# Reading the interface between a nanobody and Cas2

The target is Cas2, a bacterial CRISPR-associated endoribonuclease. The site addressed here combines a helical surface with neighbouring strands, offering a mix of hydrophobic and charged side chains.

Target sequence: MAIFYEVLVSYDIEDNKNRKKLFEELKDMGLNSIQKSVFWGELKVAEVNILPHLFEKYCKERDKAFFVKANLSKDILKNSFGYDKEDFERKDFLYV

Starting nanobody (VHH): EVQLVESGGGLVQPGGSLTLSCAASGFTFSDYAMAWYRQAPGKKRELVAGIFGDKRLLYMDSVKGRFTISRDNAKNSVYLQMNSLRAEDTAVYYCAREDFDPDTFVVSYHWGQGTLVTVSS

The predicted pose of the binder on its target:
């Protein structure tokens, strides 16, 4: 049984190509795009360790990015606007 | 005590090849992501290649296609095969164990001593 950590990732990247690449990498890790340039999801320890390297790979001198621990309340929808339950669900592979 | 010992550095001509090795001890090697970093004079230490997560590999763009990272868990070792070397690859190369503290939510590293690679004609 694996241990997962709830993580919020946010970035501000000027170059369109680099911004798209980081977006696709975070999506491929199974994080949810919950706002423009904001992801949330559950990651294993080794996956959390990838995040600083993705920032170094795609962020340049004036760009900004961070990630933080973000344990969400089961009542997160009461404290939000424009979201539904699926936005805060862990993505699974549905085939194979 | 965690120990990482790099070897295989040296002087090589442009277009040449080197294989770097890192022998690890003092921890359960197979439990950790491992990486190679490099630091050129006057520059920040930067990731070259890493083995992360479910064997996910990551390479910086300037070395992709030329460098290959691999690990041998039976030998507690990680390797960097460097082909088609360029002057810009000149740096001290460091082996790293990737760490994470879930209480502080901080990513950190254990470093080896480094091995110098010089690419010069």
């Amino acid at each position: 049984m694996a241990i997962f950590y709830e993580v919020l990732v946010s970035y501000d990247i000027e170059d369109n190509k680099n911004r798209k690449k980081l977006f696709e990498e975070l999506k491929d890790m199974g994080l949810n795009s919950i706002q423009k340039s904001v992801f949330w999801g559950e990651l294993k320890v080794a996956e959390v360790n990838i995040l600083p390297h993705l920032f170094e790979k795609y962020c340049k001198e004036r760009d900004k990015a961070f990630f933080v621990k973000a344990n969400l309340s089961k009542d997160i929808l009461k404290n939000s606007f424009g979201y539904d339950k699926e936005d805060f669900e862990r993505k699974d592979f549905l085939y194979v | 005590e965690v120990q990482l010992v790099e070897s295989g550095g040296g002087l090589v001509q442009p277009g040449g090849s080197l294989t770097l090795s890192c022998a690890a001890s003092g921890f359960t090697f197979s439990d950790y992501a491992m990486a190679w970093y490099r630091q050129a004079p006057g520059k920040k230490r930067e990731l070259v290649a890493g083995i992360f997560g479910d064997k996910r590999l990551l390479y910086m763009d300037s070395v992709k296609g030329r460098f290959t990272i691999s690990r041998d868990n039976a030998k507690n070792s990680v390797y960097l095969q460097m082909n088609s070397l360029r002057a810009e690859d000149t740096a001290v190369y460091y082996c790293a164990r990737e760490d994470f503290d879930p209480d502080t939510f901080v990513v950190s590293y254990h470093w080896g001593q480094g091995t110098l690679v010089t690419v010069s004609s």

Numbering runs sequentially along each chain and follows no antibody scheme. Every structure and binding outcome here comes from computation, with nothing measured.

At the start, the binder's CDR2 loop lies against the target's helical residues Ile50, His53 and Leu54, while CDR3 reaches the target's strands around Tyr5 and Phe67. Each candidate is built from the best design so far and compared with it, and only improvements carry forward.

## F52Y

Does binding survive F52Y intact? Yes, it is predicted to hold steady. Binder Phe52, in CDR2, rests against target Ile50 and His53. Tyrosine keeps that footing, reaches target Asn49 and hydrogen-bonds to His53. Losses elsewhere, including the salt bridge from binder Asp54 to target Lys44, may offset these gains. Phenylalanine stays.

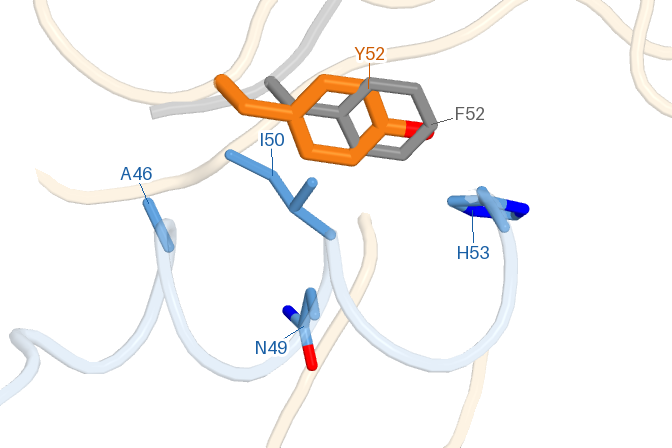
F52Y, with the old side chain gray, the new one orange, and target Ala46, Asn49, Ile50 and His53 blue. Throughout, dashed lines are the polar contacts of just the one model drawn; the text follows the consensus of the predictions, so the two can differ.

## F52H/Y59P

F52H/Y59P: keep or toss? Toss; predicted binding worsens. The candidate cannot be placed reliably, so its contacts are unknown. Histidine brings a more polar ring to the spot beside target Ile50, while proline may disturb CDR2 where binder Tyr59 makes a backbone hydrogen bond to target Lys57. Either could be responsible.

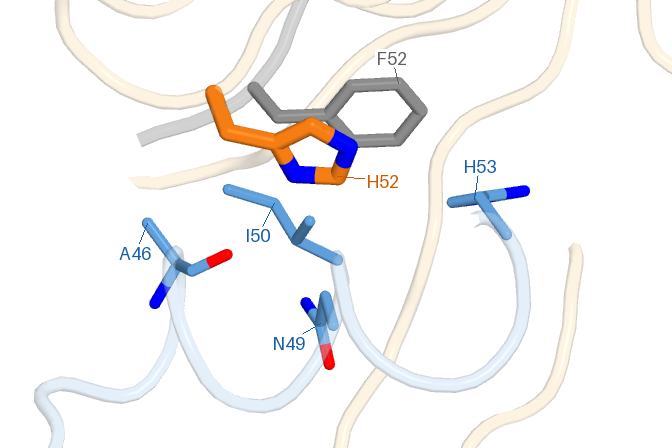
F52H beside target Ala46, Asn49, Ile50 and His53.

## G53F

What's the likely effect of G53F? A loss in predicted binding. Binder Gly53, in CDR2, only grazes target Ala46, and no convincing complex emerges with phenylalanine. The loop may need glycine's flexibility or lack room for a ring.

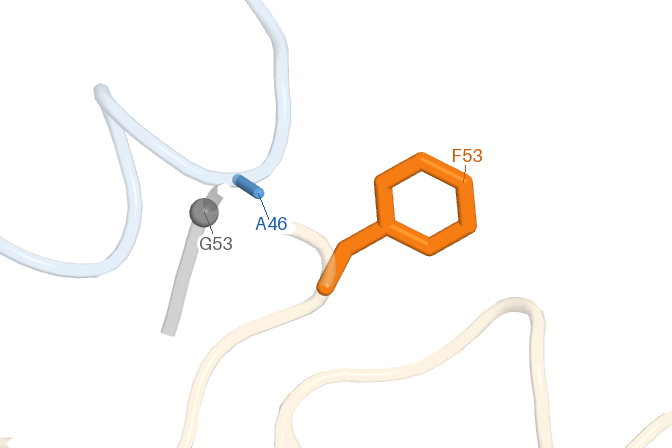
G53F laid onto the earlier design's pose, next to target Ala46.

## F105Y

Does binding survive F105Y intact? Yes, as modelled it is about the same. Binder Phe105, in CDR3, lies across target Tyr5, Val7, Phe67, Val68 and Lys69. Tyrosine covers the same patch and hydrogen-bonds to the backbone of target Glu6, though binder Tyr59 loses its bond to target Lys57. A new hydrogen bond often just replaces one to water, which may be why phenylalanine does as well.

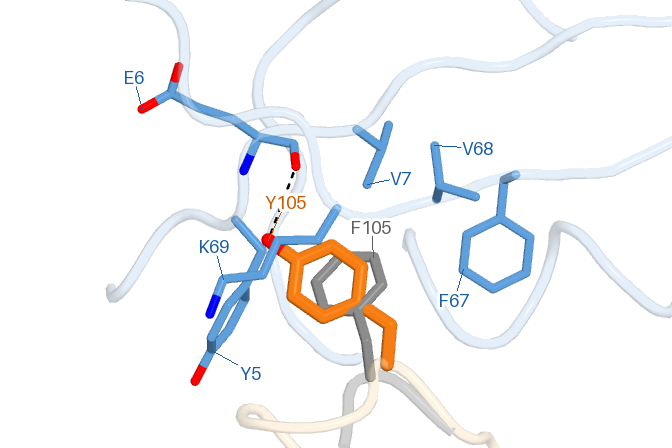
F105Y among target Tyr5, Glu6, Val7, Phe67, Val68 and Lys69.

## P102Q

Should we keep or toss P102Q? Toss it; binding is expected to weaken. Binder Pro102 leans on target Tyr5, and the glutamine candidate has no dependable placement. Proline's rigid ring may both shape CDR3 and give that tyrosine a nonpolar partner.

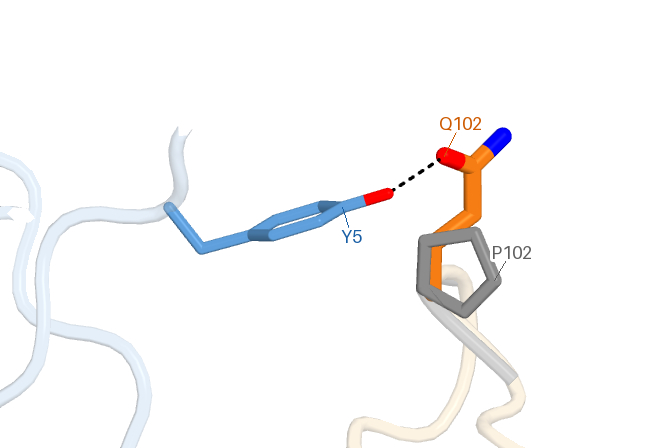
P102Q near target Tyr5.

## F52S

What is F52S likely to do? It lowers predicted binding. The new arrangement is uncertain, but small, polar serine probably cannot cover target Ile50 and His53 as phenylalanine and tyrosine do.

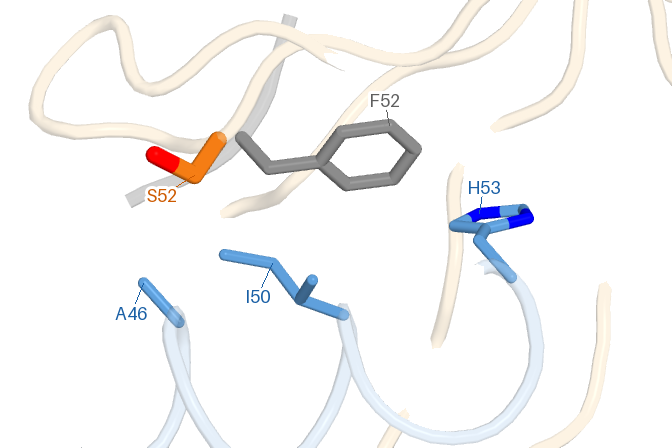
F52S with target Ala46, Ile50 and His53.

## V107H

Does binding come through V107H intact? No, it is predicted to weaken. Binder Val107, in CDR3, sits against target Pro52. Histidine leaves no trustworthy structure to inspect, though a larger, more polar side chain plausibly fits this nonpolar contact poorly.

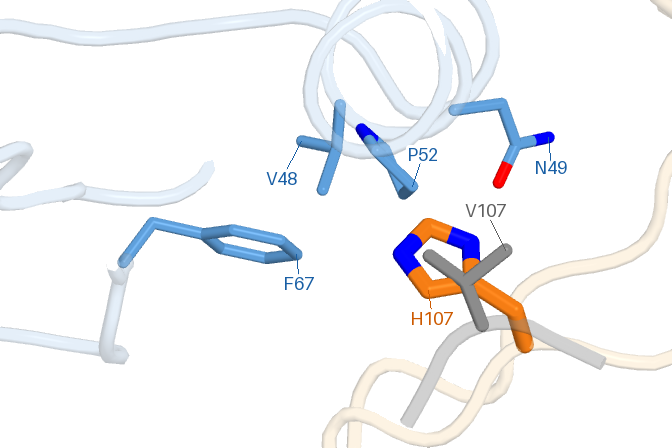
V107H beside target Val48, Asn49, Pro52 and Phe67.

## D103E/F105L

D103E/F105L: keep or toss, binding-wise? Either; computed binding is essentially unaffected, so the starting design stands. At CDR3 position 103, neither aspartate nor glutamate steadily touches the target. Binder Leu105 retains target Phe67, Val68 and Lys69 but loses Tyr5 and Val7. Binder Tyr37 also parts from target His53, and binder Arg56 from target Glu25. The contacts do not explain why these losses are tolerated.

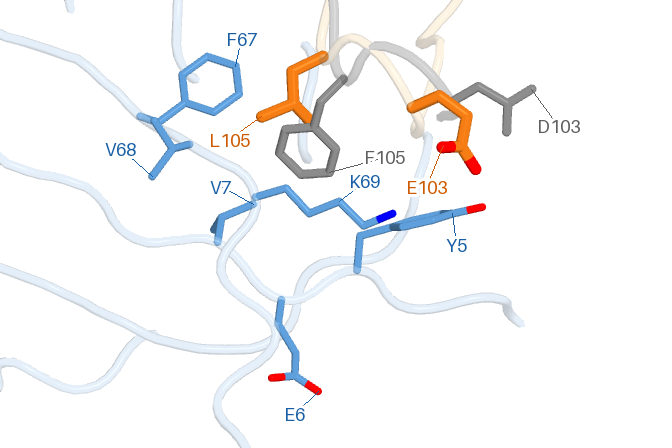
D103E/F105L with target Tyr5, Val7, Phe67, Val68 and Lys69.

## Y109L

What's the likely effect of Y109L? A predicted gain in binding, making this the best design so far. Binder Tyr109, in CDR3, touches target His53, whereas leucine has no lasting target contact. Binder Leu58 and Tyr59 also lose their respective contacts with target Leu54 and Lys57. Nothing in these contacts accounts for the gain.

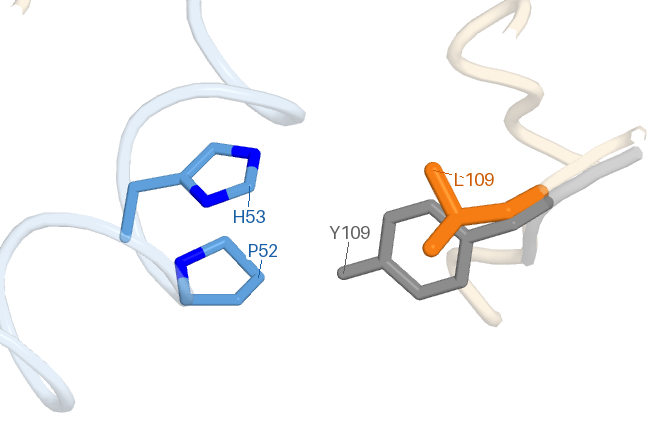
Y109L near target Pro52 and His53.

## R56F

Does binding survive R56F intact? Yes, with little predicted change. Binder Arg56, in CDR2, forms a salt bridge with target Glu25 and touches Ile50. Phenylalanine instead meets target Met29 and Glu47, while binder Leu58 regains target Leu54. Trading a charge pair for nonpolar contact appears to break even, and arginine stays.

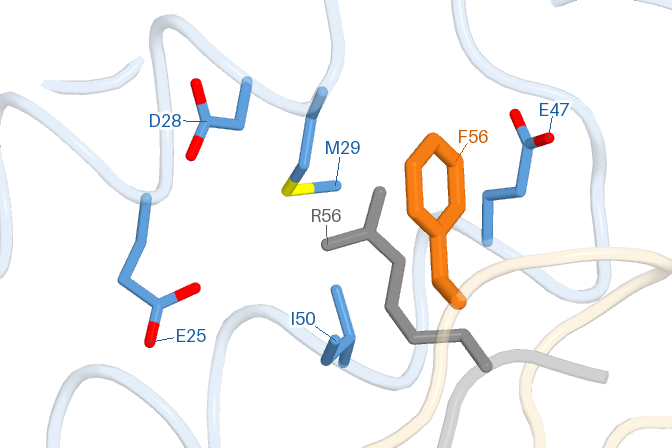
R56F among target Glu25, Asp28, Met29, Glu47 and Ile50.

## F52G/F105Y

Is F52G/F105Y one to keep or toss? Toss; predicted binding is far worse, and the binder's position becomes uncertain. Glycine removes the ring that covers target Asn49, Ile50 and His53. Since F105Y was tolerated on the target's strands and F52S was harmful, F52G is the likelier cause, although it is not tested alone.

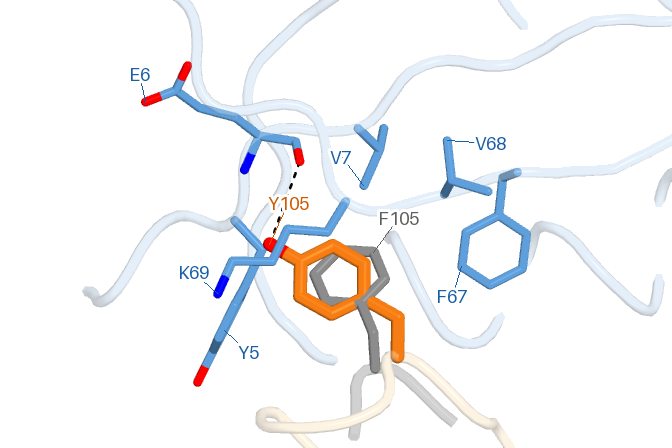
F105Y against target Tyr5, Glu6, Val7, Phe67, Val68 and Lys69.

## L58P

What should we expect from L58P? A large loss in modelled binding. Binder Leu58, in CDR2, presses against target His53, and the proline candidate yields no credible complex. Proline restricts the backbone and lacks an amide hydrogen, so it may distort this segment besides removing leucine's contact.

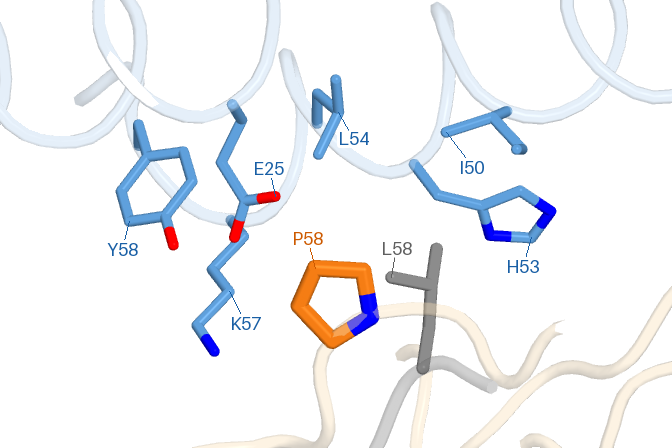
L58P near target Ile50, His53, Leu54 and Lys57.

## F105L

Does binding survive F105L on its own? It weakens, in the prediction. Where binder Phe105 spans the target's strands, leucine loses Tyr5 and Val7 and merely brushes Phe67, Val68 and Lys69. Binder Tyr37 again leaves target His53. Leucine was tolerated alongside D103E, before Y109L, so its cost seems to depend on the rest of CDR3.

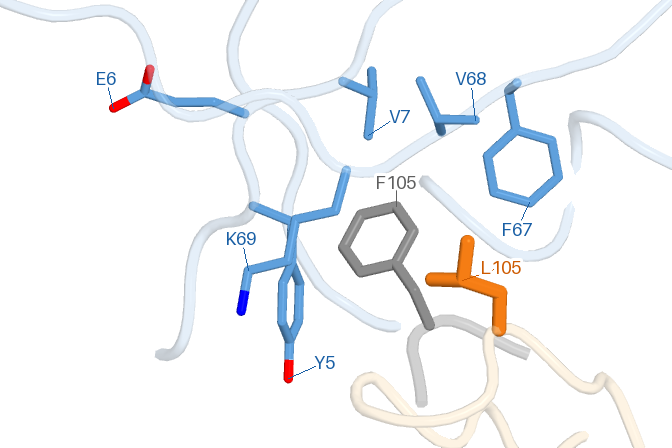
F105L beside target Tyr5, Val7, Phe67, Val68 and Lys69.

## D54E/F100M

D54E/F100M: keep or toss? Keep; predicted binding improves, and both join Y109L in the best design so far. Binder Phe100, in CDR3, contacts target Tyr5, Val45 and Val48. Methionine gives up Tyr5 but adds target Asn49, Pro52 and Phe67, perhaps because a flexible chain follows this surface more closely. Binder Ala33 also reaches Asn49, while binder Tyr37 releases target His53.

At CDR2 position 54, neither aspartate nor glutamate holds a steady target contact here. That does not rule out an indirect effect, so the credit belongs to the pair.

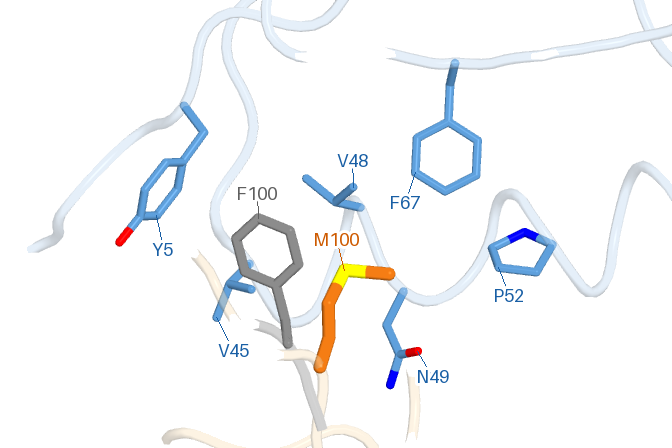
F100M among target Tyr5, Val45, Val48, Asn49, Pro52 and Phe67.

## R56F on top of D54E/F100M/Y109L

What's the likely effect of R56F now? A gain in computed binding, and it carries forward. Binder Phe56 again meets target Met29 and Glu47. This time, the arginine it replaces has no salt bridge to target Glu25, instead hydrogen-bonding to the backbone of target Asp28 and lying against Asp28, Met29 and Ile50. With no charge pair to surrender, the same replacement may cost less.

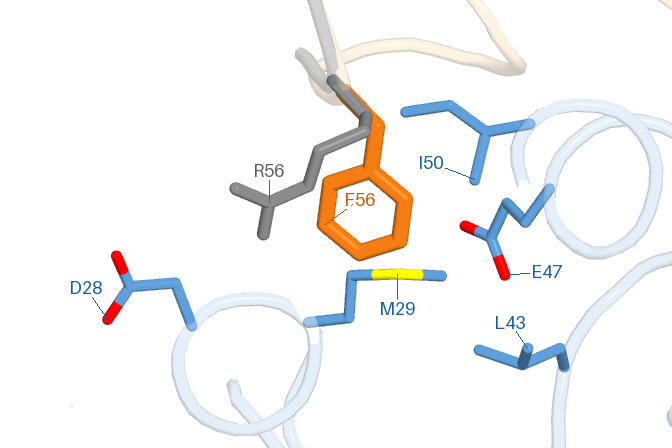
R56F with target Asp28, Met29, Leu43, Glu47 and Ile50.

## G53H/D103G

Does binding survive G53H/D103G intact? No, it is predicted to weaken sharply. Binder Gly53 only skims target Ala46 and Glu47, whereas histidine touches Glu47 and hydrogen-bonds to target Lys44. In CDR3, the salt bridge from binder Asp103 to target Lys69 gives way to a backbone hydrogen bond from glycine. Binder Leu58 also loses target Ile50 and Leu54. Crowding in CDR2 would fit the G53F result, but the lost salt bridge could matter too.

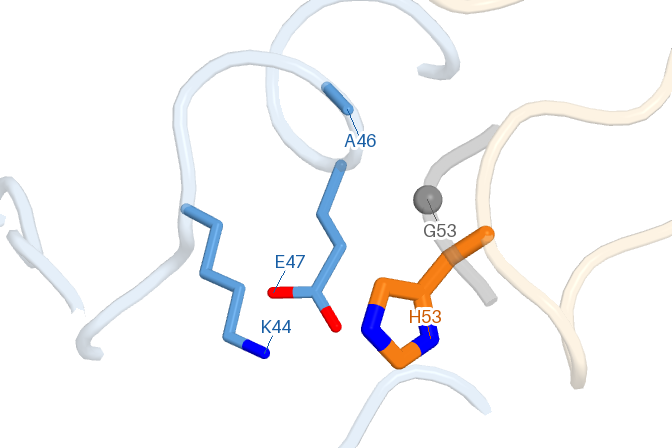
G53H beside target Lys44, Ala46 and Glu47.

## The resulting design

The overall best design carries D54E/R56F/F100M/Y109L. It is predicted to bind far better than the start, with moderate confidence in its modelled interface.

Final sequence: EVQLVESGGGLVQPGGSLTLSCAASGFTFSDYAMAWYRQAPGKKRELVAGIFGEKFLLYMDSVKGRFTISRDNAKNSVYLQMNSLRAEDTAVYYCAREDMDPDTFVVSLHWGQGTLVTVSS

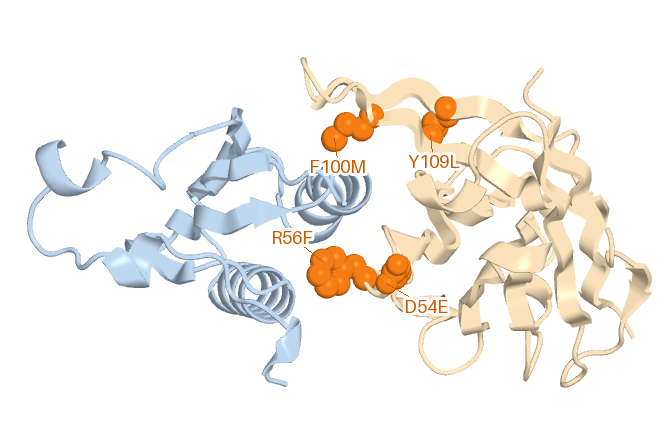
The whole final complex, with the target pale blue, the binder pale orange and side chains that differ from the start as orange spheres.

## What Cas2 wants from a binder

On the target's helical surface, the predictions favor hydrophobic cover from CDR2: phenylalanine or tyrosine at binder position 52 and leucine at 58, both over target Ile50 and His53. Binder Phe56 suits target Met29 and Glu47, though its advantage appears only with D54E/F100M present.

In CDR3, they favor Met100 (tested together with Glu54) against target Val45, Val48 and Phe67, proline at 102 beside target Tyr5, and an aromatic ring at 105 over the strands. Leucine is preferred to tyrosine at 109, for unclear reasons.

Polar contacts complete the modelled interface. Binder Glu98 hydrogen-bonds to target Asn49 and His53, while binder Asp61 and Asp103 pair with target Lys57 and Lys69 respectively, though the worth of these bonds is not isolated.

The predictions argue against small side chains at binder position 52, bulk at 53, proline at 58, glutamine at 102 and histidine at 107, and they make leucine at 105 a risk.